Scientist: The target is an SMP-30/gluconolactonase/LRE family protein from Actinomycetes, possibly just one domain of it: MTIEMIADGLGFTEGPAYLPDGRVAVASVSHGCVYIMDPGGGSPERIDTGGGPNGLCVGSDGSIYVAQNGGNFGADATAGPGVQVIRDGRVDFLAEGMDAPNDLVLGPDGRLWVTDTRAEMDFFHPDESKPVMAVDR

The starting design is an 81-residue minibinder: SPYRPVGVRRRKRTLTVEGHTVTLSDVIVPFEGEPSVVATVVRLNATGESLIFIAPTDDFEEYKRELLARLPEIARELARR

Co-folded model of the target and the binder:
Amino acid sequence: MTIEMIADGLGFTEGPAYLPDGRVAVASVSHGCVYIMDPGGGSPERIDTGGGPNGLCVGSDGSIYVAQNGGNFGADATAGPGVQVIRDGRVDFLAEGMDAPNDLVLGPDGRLWVTDTRAEMDFFHPDESKPVMAVDR
Amino acid sequence: SPYRPVGVRRRKRTLTVEGHTVTLSDVIVPFEGEPSVVATVVRLNATGESLIFIAPTDDFEEYKRELLARLPEIARELARR
Repeated sequence: MTIEMIADGLGFTEGPAYLPDGRVAVASVSHGCVYIMDPGGGSPERIDTGGGPNGLCVGSDGSIYVAQNGGNFGADATAGPGVQVIRDGRVDFLAEGMDAPNDLVLGPDGRLWVTDTRAEMDFFHPDESKPVMAVDR
Repeated sequence: SPYRPVGVRRRKRTLTVEGHTVTLSDVIVPFEGEPSVVATVVRLNATGESLIFIAPTDDFEEYKRELLARLPEIARELARR
């Protein structure tokens, strides 16, 4: 098998996530953006989120869901903690008022399950990141 | 949870290679009628610099072995940046 290096120089990155069109997305925590890159090469597309974007997941329609930590890790623009969505290059919030979101996945019922780094965790939603919250898309 | 969604698997692990602490973040995405795609971010923890790798494969153990065998070279490359 051939393992290809497809990008570098994107700062402190989290992810990755794979888009239905075959591109790869990573969050740059330190650049406050999501980079989208073609495995065939070329410069990554940059979509500014502000703050410290962390985990990503992708819906079947190509929407990119972002666990926005909300911290300042080097980005020029701020963003509060929450869940963001990227559609057609536009960034919107689906949920706000979280503490420090770290990661997220799509659940079997179509909701997003989001790890939120809080002092008191809900162990009834177990994975490697204990506190998990459900967010409607 | 014993009942994770199928079709996307993600793993994150940290290990030390030649004195460098690196974090590997994988996504495995199966597609209908196509090989799965495995993408990995390898991050040098001291600097936050990353390289992003991809392979179309359904042989995840071979992917892991090959990436880990290359990891010392990857860590040295990250340290140069």

Where do the two meet?

Colleague: The binder's fourth strand pairs with the target's Glu4, Ile6 and Ala7 through backbone hydrogen bonds. Its sheet covers the target's Phe12, Pro16 and Tyr18, and its helix rests against the target's Met1 and Ile3. Salt bridges reach the target's Asp8, Glu14 and Asp103. All the structures and outcomes here are computed, and none is measured.

Scientist: What does I54V do in the first trial?

Colleague: It is predicted to boost binding greatly. On the binder's fourth strand, valine keeps isoleucine's backbone pairing with target Glu4 and its packing on Ile6, but no longer reaches Pro39. Elsewhere, binder Tyr3 gains hydrogen bonds to the backbone of target Tyr18 and Val58 and settles against Ser60, while binder Phe31 leaves Tyr18. The gain may reflect that wider adjustment, since the local contacts don't explain it. This design becomes the parent, the best so far, on which new mutations are made and judged.

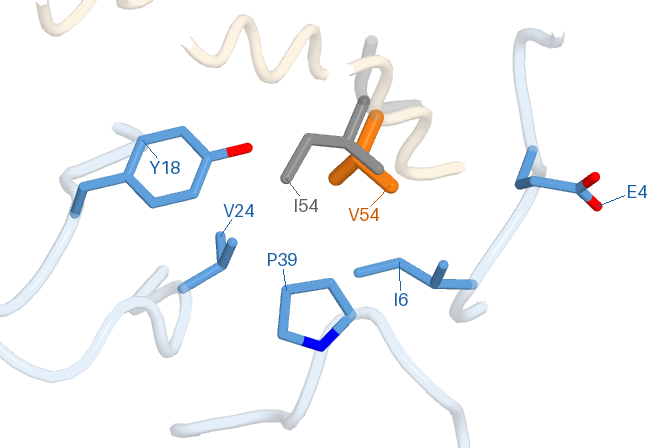
I54V, with the old side chain in gray, the new one in orange, and target Glu4, Ile6 and Pro39 among the residues in blue. In every panel, a dashed line is a polar contact in that particular model; a bond that most other predictions lack is treated as absent in the text.

Scientist: How does S50T fare?

Colleague: It brings a large predicted loss. Ser50, also on the binder's fourth strand, hydrogen-bonds to target Thr13. Threonine retains a hydroxyl, but the variant cannot be placed reliably on the target, so the cause is unclear. The parent stays.

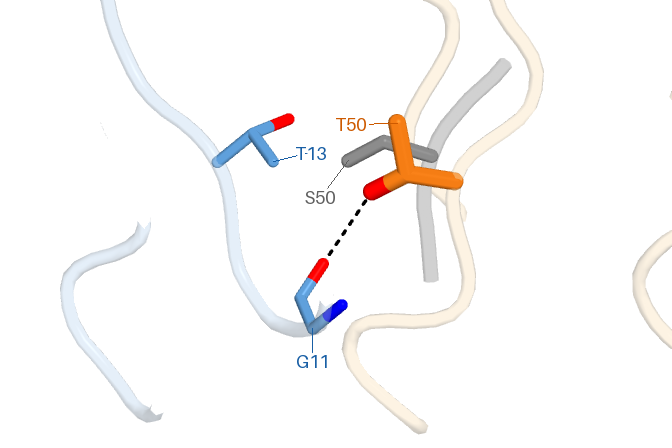
S50T beside target Gly11 and Thr13.

Scientist: And D26T+V41I+V54Y?

Colleague: Together they are predicted to boost binding. On the binder's third strand, Val41 packs only against target Pro16, whereas the longer isoleucine also reaches Thr13, Glu14 and Val26. Binder Tyr54 preserves the strand pairing and extends from target Ile6 to Val24 and Pro39. Position 26, on the binder's second strand, just grazes target Pro16 with either side chain.

Binder Phe31 also returns to target Tyr18, and binder Ser50 gains a hydrogen bond to the backbone of target Gly11, though binder Tyr3 and Val27 shed some contacts. Fuller hydrophobic packing is a plausible reason for the gain, but no single mutation can take the credit. All three go into the parent.

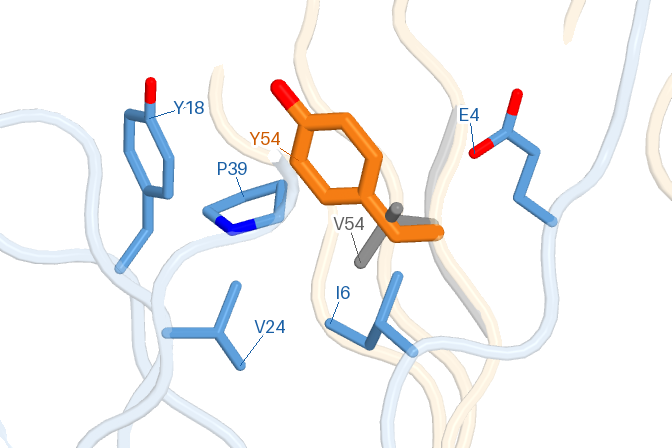
V54Y with target Glu4, Ile6, Tyr18, Val24 and Pro39.

Scientist: What does S50T do on this parent?

Colleague: Predicted binding is essentially unchanged. Binder Thr50 keeps serine's hydrogen bonds to target Gly11 and Thr13 and adds packing against Thr13. Meanwhile, binder Arg43 loses its bond to that threonine's backbone, and binder Leu67 leaves target Ile3. The cost of the extra methyl group seems to depend on the surrounding design. Serine stays.

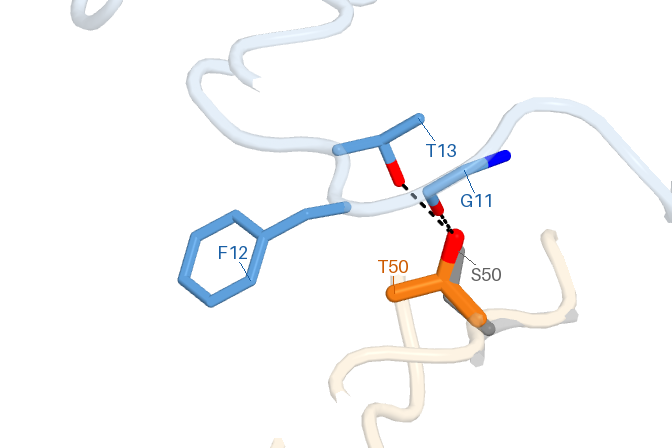
S50T with target Gly11, Phe12 and Thr13.

Scientist: What about P5I?

Colleague: That is predicted to diminish binding, so it is dropped. Neither residue makes lasting contact with the target from this loop near the binder's N-terminus. Binder Tyr3 comes away from target Ser60, although binder Glu66 picks up target Ile3. Proline restricts the backbone, so it may help hold the nearby Tyr3 in position.

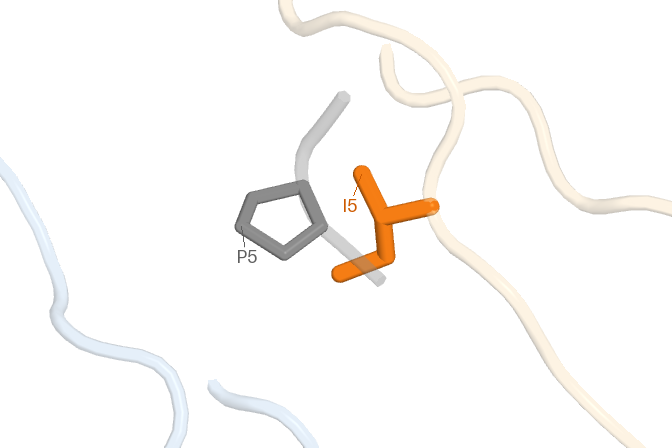
P5I, with the old binder laid onto the new pose and no target residue close enough to draw.

Scientist: How does the trial of Y3E+V27F+A55Y turn out?

Colleague: The predicted loss is large, and none of them is kept. In the parent, binder Tyr3 hydrogen-bonds to the backbone of target Tyr18 and lies against Leu19, Pro20 and Ser60. Binder Val27 packs on target Pro16 from the second strand, and binder Ala55 on target Ile3 from the fourth. The variant has no dependable pose. Glutamate removes an aromatic surface, and the two new rings might crowd spots suited to small residues, but their effects can't be separated.

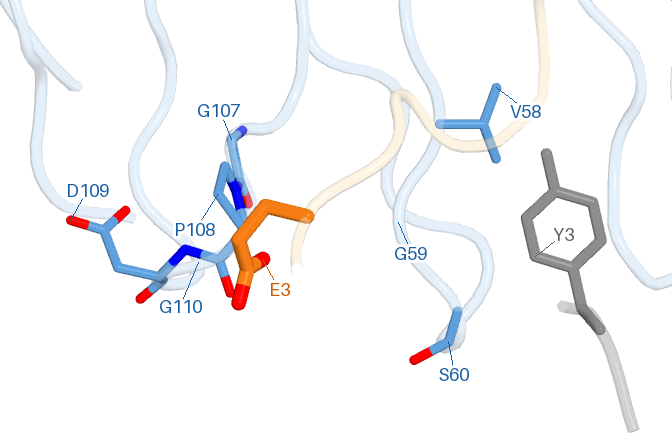
Y3E, with the variant laid onto the parent's pose, near target Val58, Gly59 and Ser60.

Scientist: And F31Y+I52H+Y63S?

Colleague: This set is predicted to diminish binding sharply. In a binder loop, Phe31 packs against target Tyr18, while its replacement finds no stable contact. On the binder's helix, Tyr63 covers target Met1 and Ile3, but serine hardly reaches Ile3.

On the fourth strand, binder His52 keeps the backbone pairing and trades isoleucine's packing on target Ile6 for contacts with Leu10, Thr13 and Val26, including a hydrogen bond to Thr13. Binder Tyr3 also loses target Pro20 and Ser60. Lost hydrophobic cover and a polar ring in greasy surroundings could both outweigh the new bonds. The parent is unchanged.

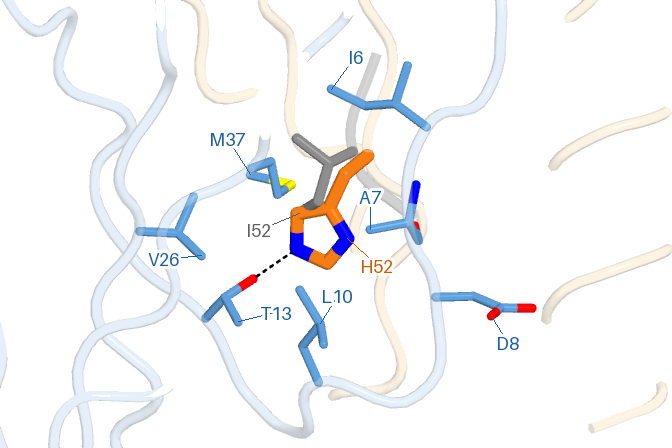
I52H among target Ile6, Ala7, Leu10, Thr13, Val26 and Met37.

Scientist: What happens with S50W?

Colleague: A large predicted loss follows, and Ser50 stays. Tryptophan lacks the hydroxyl that serine offers to the target's loop at Gly11 and Thr13, and it is far bulkier. No trustworthy pose emerges, so crowding there is only an inference.

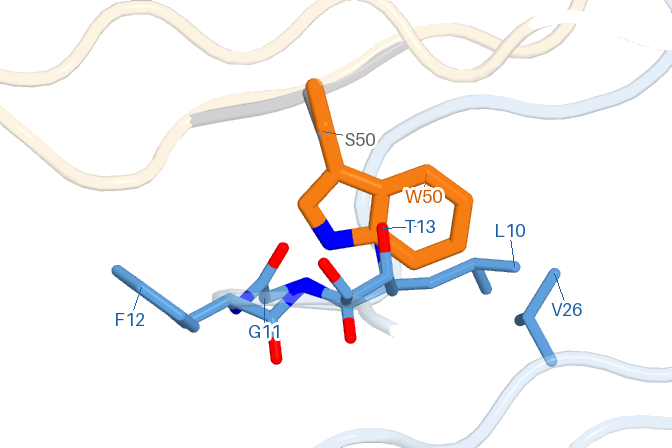
S50W, with the variant laid onto the parent's pose, beside target Gly11, Phe12 and Thr13.

Scientist: Does R81K make a difference?

Colleague: Predicted binding holds about level. At the binder's C-terminus, lysine preserves arginine's salt bridge to target Asp8, though not its packing there, and binder Leu67 loses touch with target Ile3. Either positive side chain seems adequate, and the parent keeps arginine.

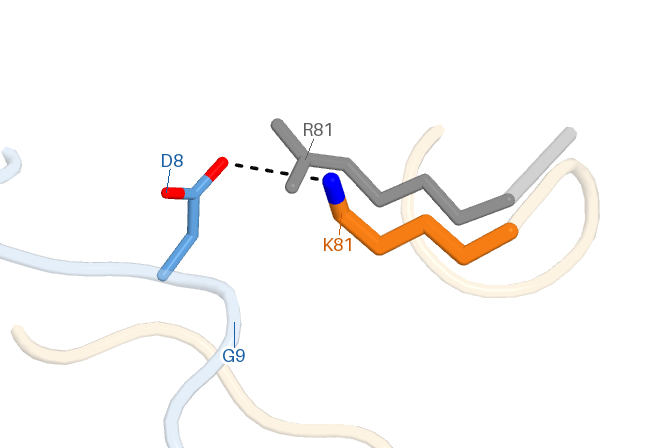
R81K with target Asp8 and Gly9.

Scientist: What does F31Y do alone?

Colleague: It gives a predicted loss and is not kept. Binder Tyr31 gives up phenylalanine's packing on target Tyr18 and only brushes Leu19. Binder Val27, Ala39 and Tyr54 pick up Tyr18 instead, but other contacts go, including binder Tyr54 against target Val24. The added hydroxyl may be awkward in this nonpolar spot. It could account for part of the loss with F31Y+I52H+Y63S, though that loss is larger.

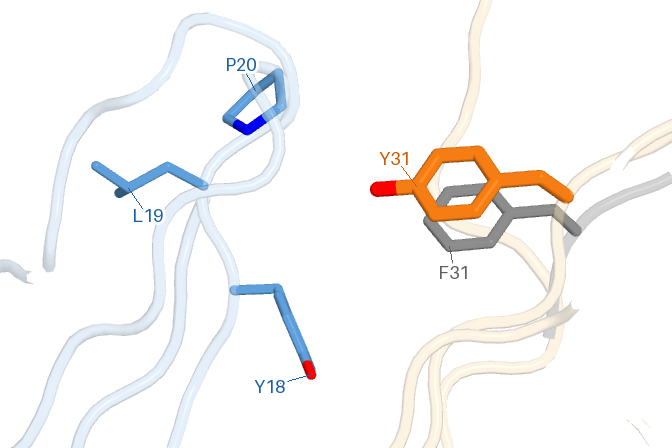
F31Y with target Tyr18, Leu19 and Pro20.

Scientist: How about I52W+E66W+R70D?

Colleague: They are predicted to diminish binding greatly, so the parent stands. Binder Ile52 fits against target Ile6, Ala7 and Met37. On the binder's helix, Glu66 only skims target Met1 and Ile3, while Arg70 hydrogen-bonds to the backbone of Ile3. The variant's position is too uncertain to read new contacts. Tryptophan may overfill position 52, and aspartate cannot donate a hydrogen bond as arginine does, but no one mutation can be blamed.

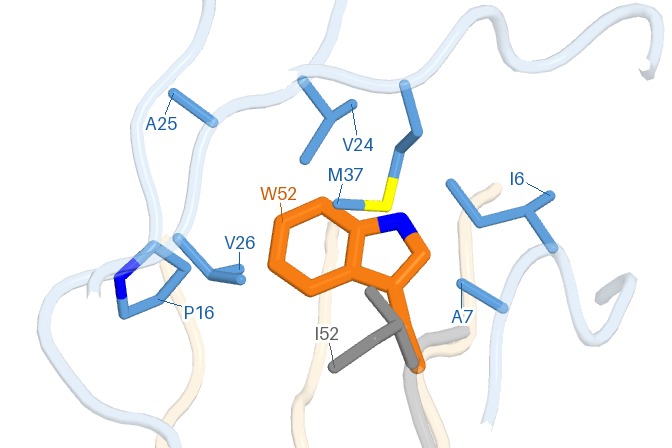
I52W, with the variant laid onto the parent's pose, among target Ile6, Ala7, Val24, Val26 and Met37.

Scientist: What does the A39V trial show?

Colleague: It shows a predicted gain. Ala39, on the binder's third strand, scarcely reaches target Pro16 and Val24, and valine packs against both. Binder Glu66 also comes to rest on target Ile3. Valine suits a strand, and its extra methyl groups probably fill a small hydrophobic gap. The mutation joins the parent.

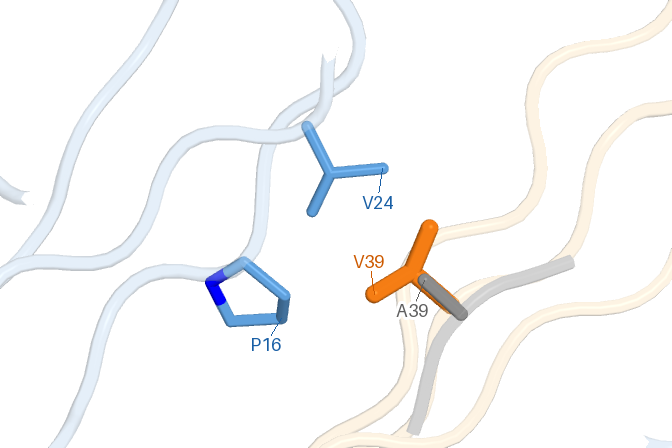
A39V with target Pro16 and Val24.

Scientist: And S1T?

Colleague: There is no real change in predicted binding. Neither side chain engages the target steadily from the binder's N-terminus, so the added methyl group probably has nothing to act on. Serine remains.

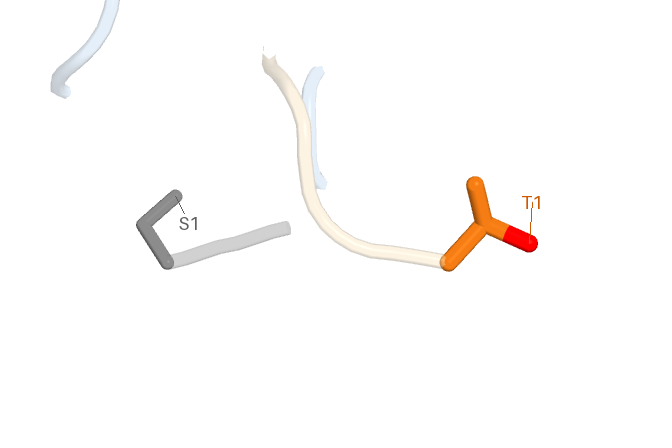
S1T, with the old binder laid onto the new pose and no target residue near enough to draw.

Scientist: What comes of E62Q?

Colleague: The prediction is about the same, and it is not adopted. Glutamine packs against target Met1 from the binder's helix, as glutamate does, although binder Glu66 slips off target Ile3. The negative charge at position 62 appears dispensable.

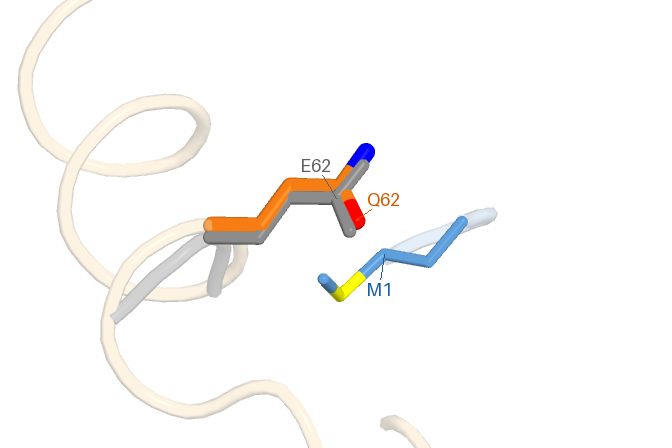
E62Q beside target Met1.

Scientist: And E62F, at the same position?

Colleague: That is neutral for predicted binding too. Phenylalanine also rests on target Met1, and binder Ala55 gains a contact with that methionine. Charged, polar and aromatic residues fare alike here, perhaps because a chain terminus offers no well-defined pocket. Glutamate stays.

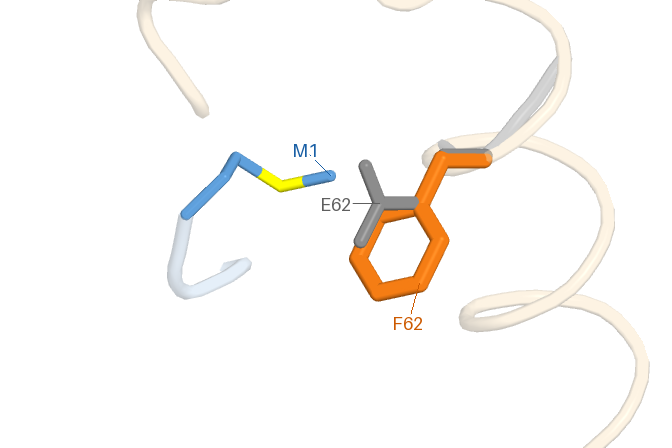
E62F beside target Met1.

Scientist: What does F53Y do?

Colleague: It leaves predicted binding much as it is. On the binder's fourth strand, tyrosine keeps phenylalanine's packing on target Ile3 and Met5 and adds Glu4. There seems to be room for the hydroxyl but no benefit from it, so the parent keeps Phe53.

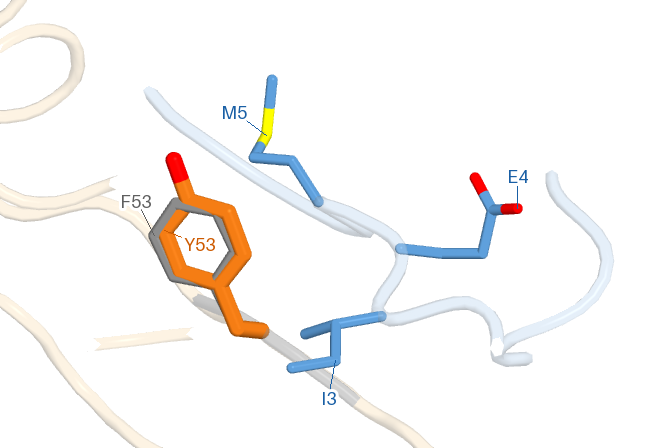
F53Y with target Ile3, Glu4 and Met5.

Scientist: Which design is best overall?

Colleague: The one carrying D26T+A39V+V41I+I54Y, a large predicted gain over the start, with a confidently modelled interface: SPYRPVGVRRRKRTLTVEGHTVTLSTVIVPFEGEPSVVVTIVRLNATGESLIFYAPTDDFEEYKRELLARLPEIARELARR

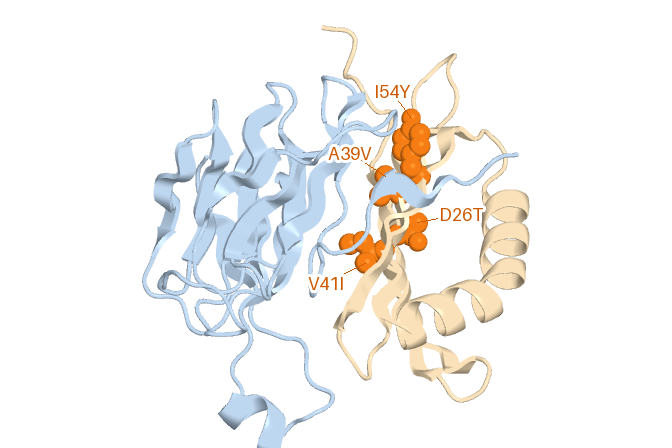
The final complex, with the target in pale blue, the binder in pale orange and the side chains that differ from the start as orange spheres.

Scientist: So what does this target want from a binder?

Colleague: The predictions favor a strand paired with target Glu4 to Ala7, backed by well-fitted hydrophobic side chains. In the binder, that means Ile52 and Tyr54 over target Ile6, Val39 and Ile41 over target Pro16 and the nearby valines, Phe31 and Tyr3 at target Tyr18, and Tyr63 over target Met1 and Ile3. Binder position 50 suits a small hydroxyl residue, most consistently serine, and Pro5 is worth keeping despite sitting away from the target.

Binder Arg10, Lys12 and Arg43 supply positive charge to target Asp103 and Glu14, though no trial tests them, and either arginine or lysine at binder position 81 serves target Asp8. Binder positions 1, 53 and 62 tolerate the replacements tried. The predictions argue against tryptophan at 50 and tyrosine at 31. Less certainly, since these mutations come only in groups, they argue against polar or oversized rings at 52, bulk at 27 and 55, and removing Tyr3, Tyr63 or Arg70.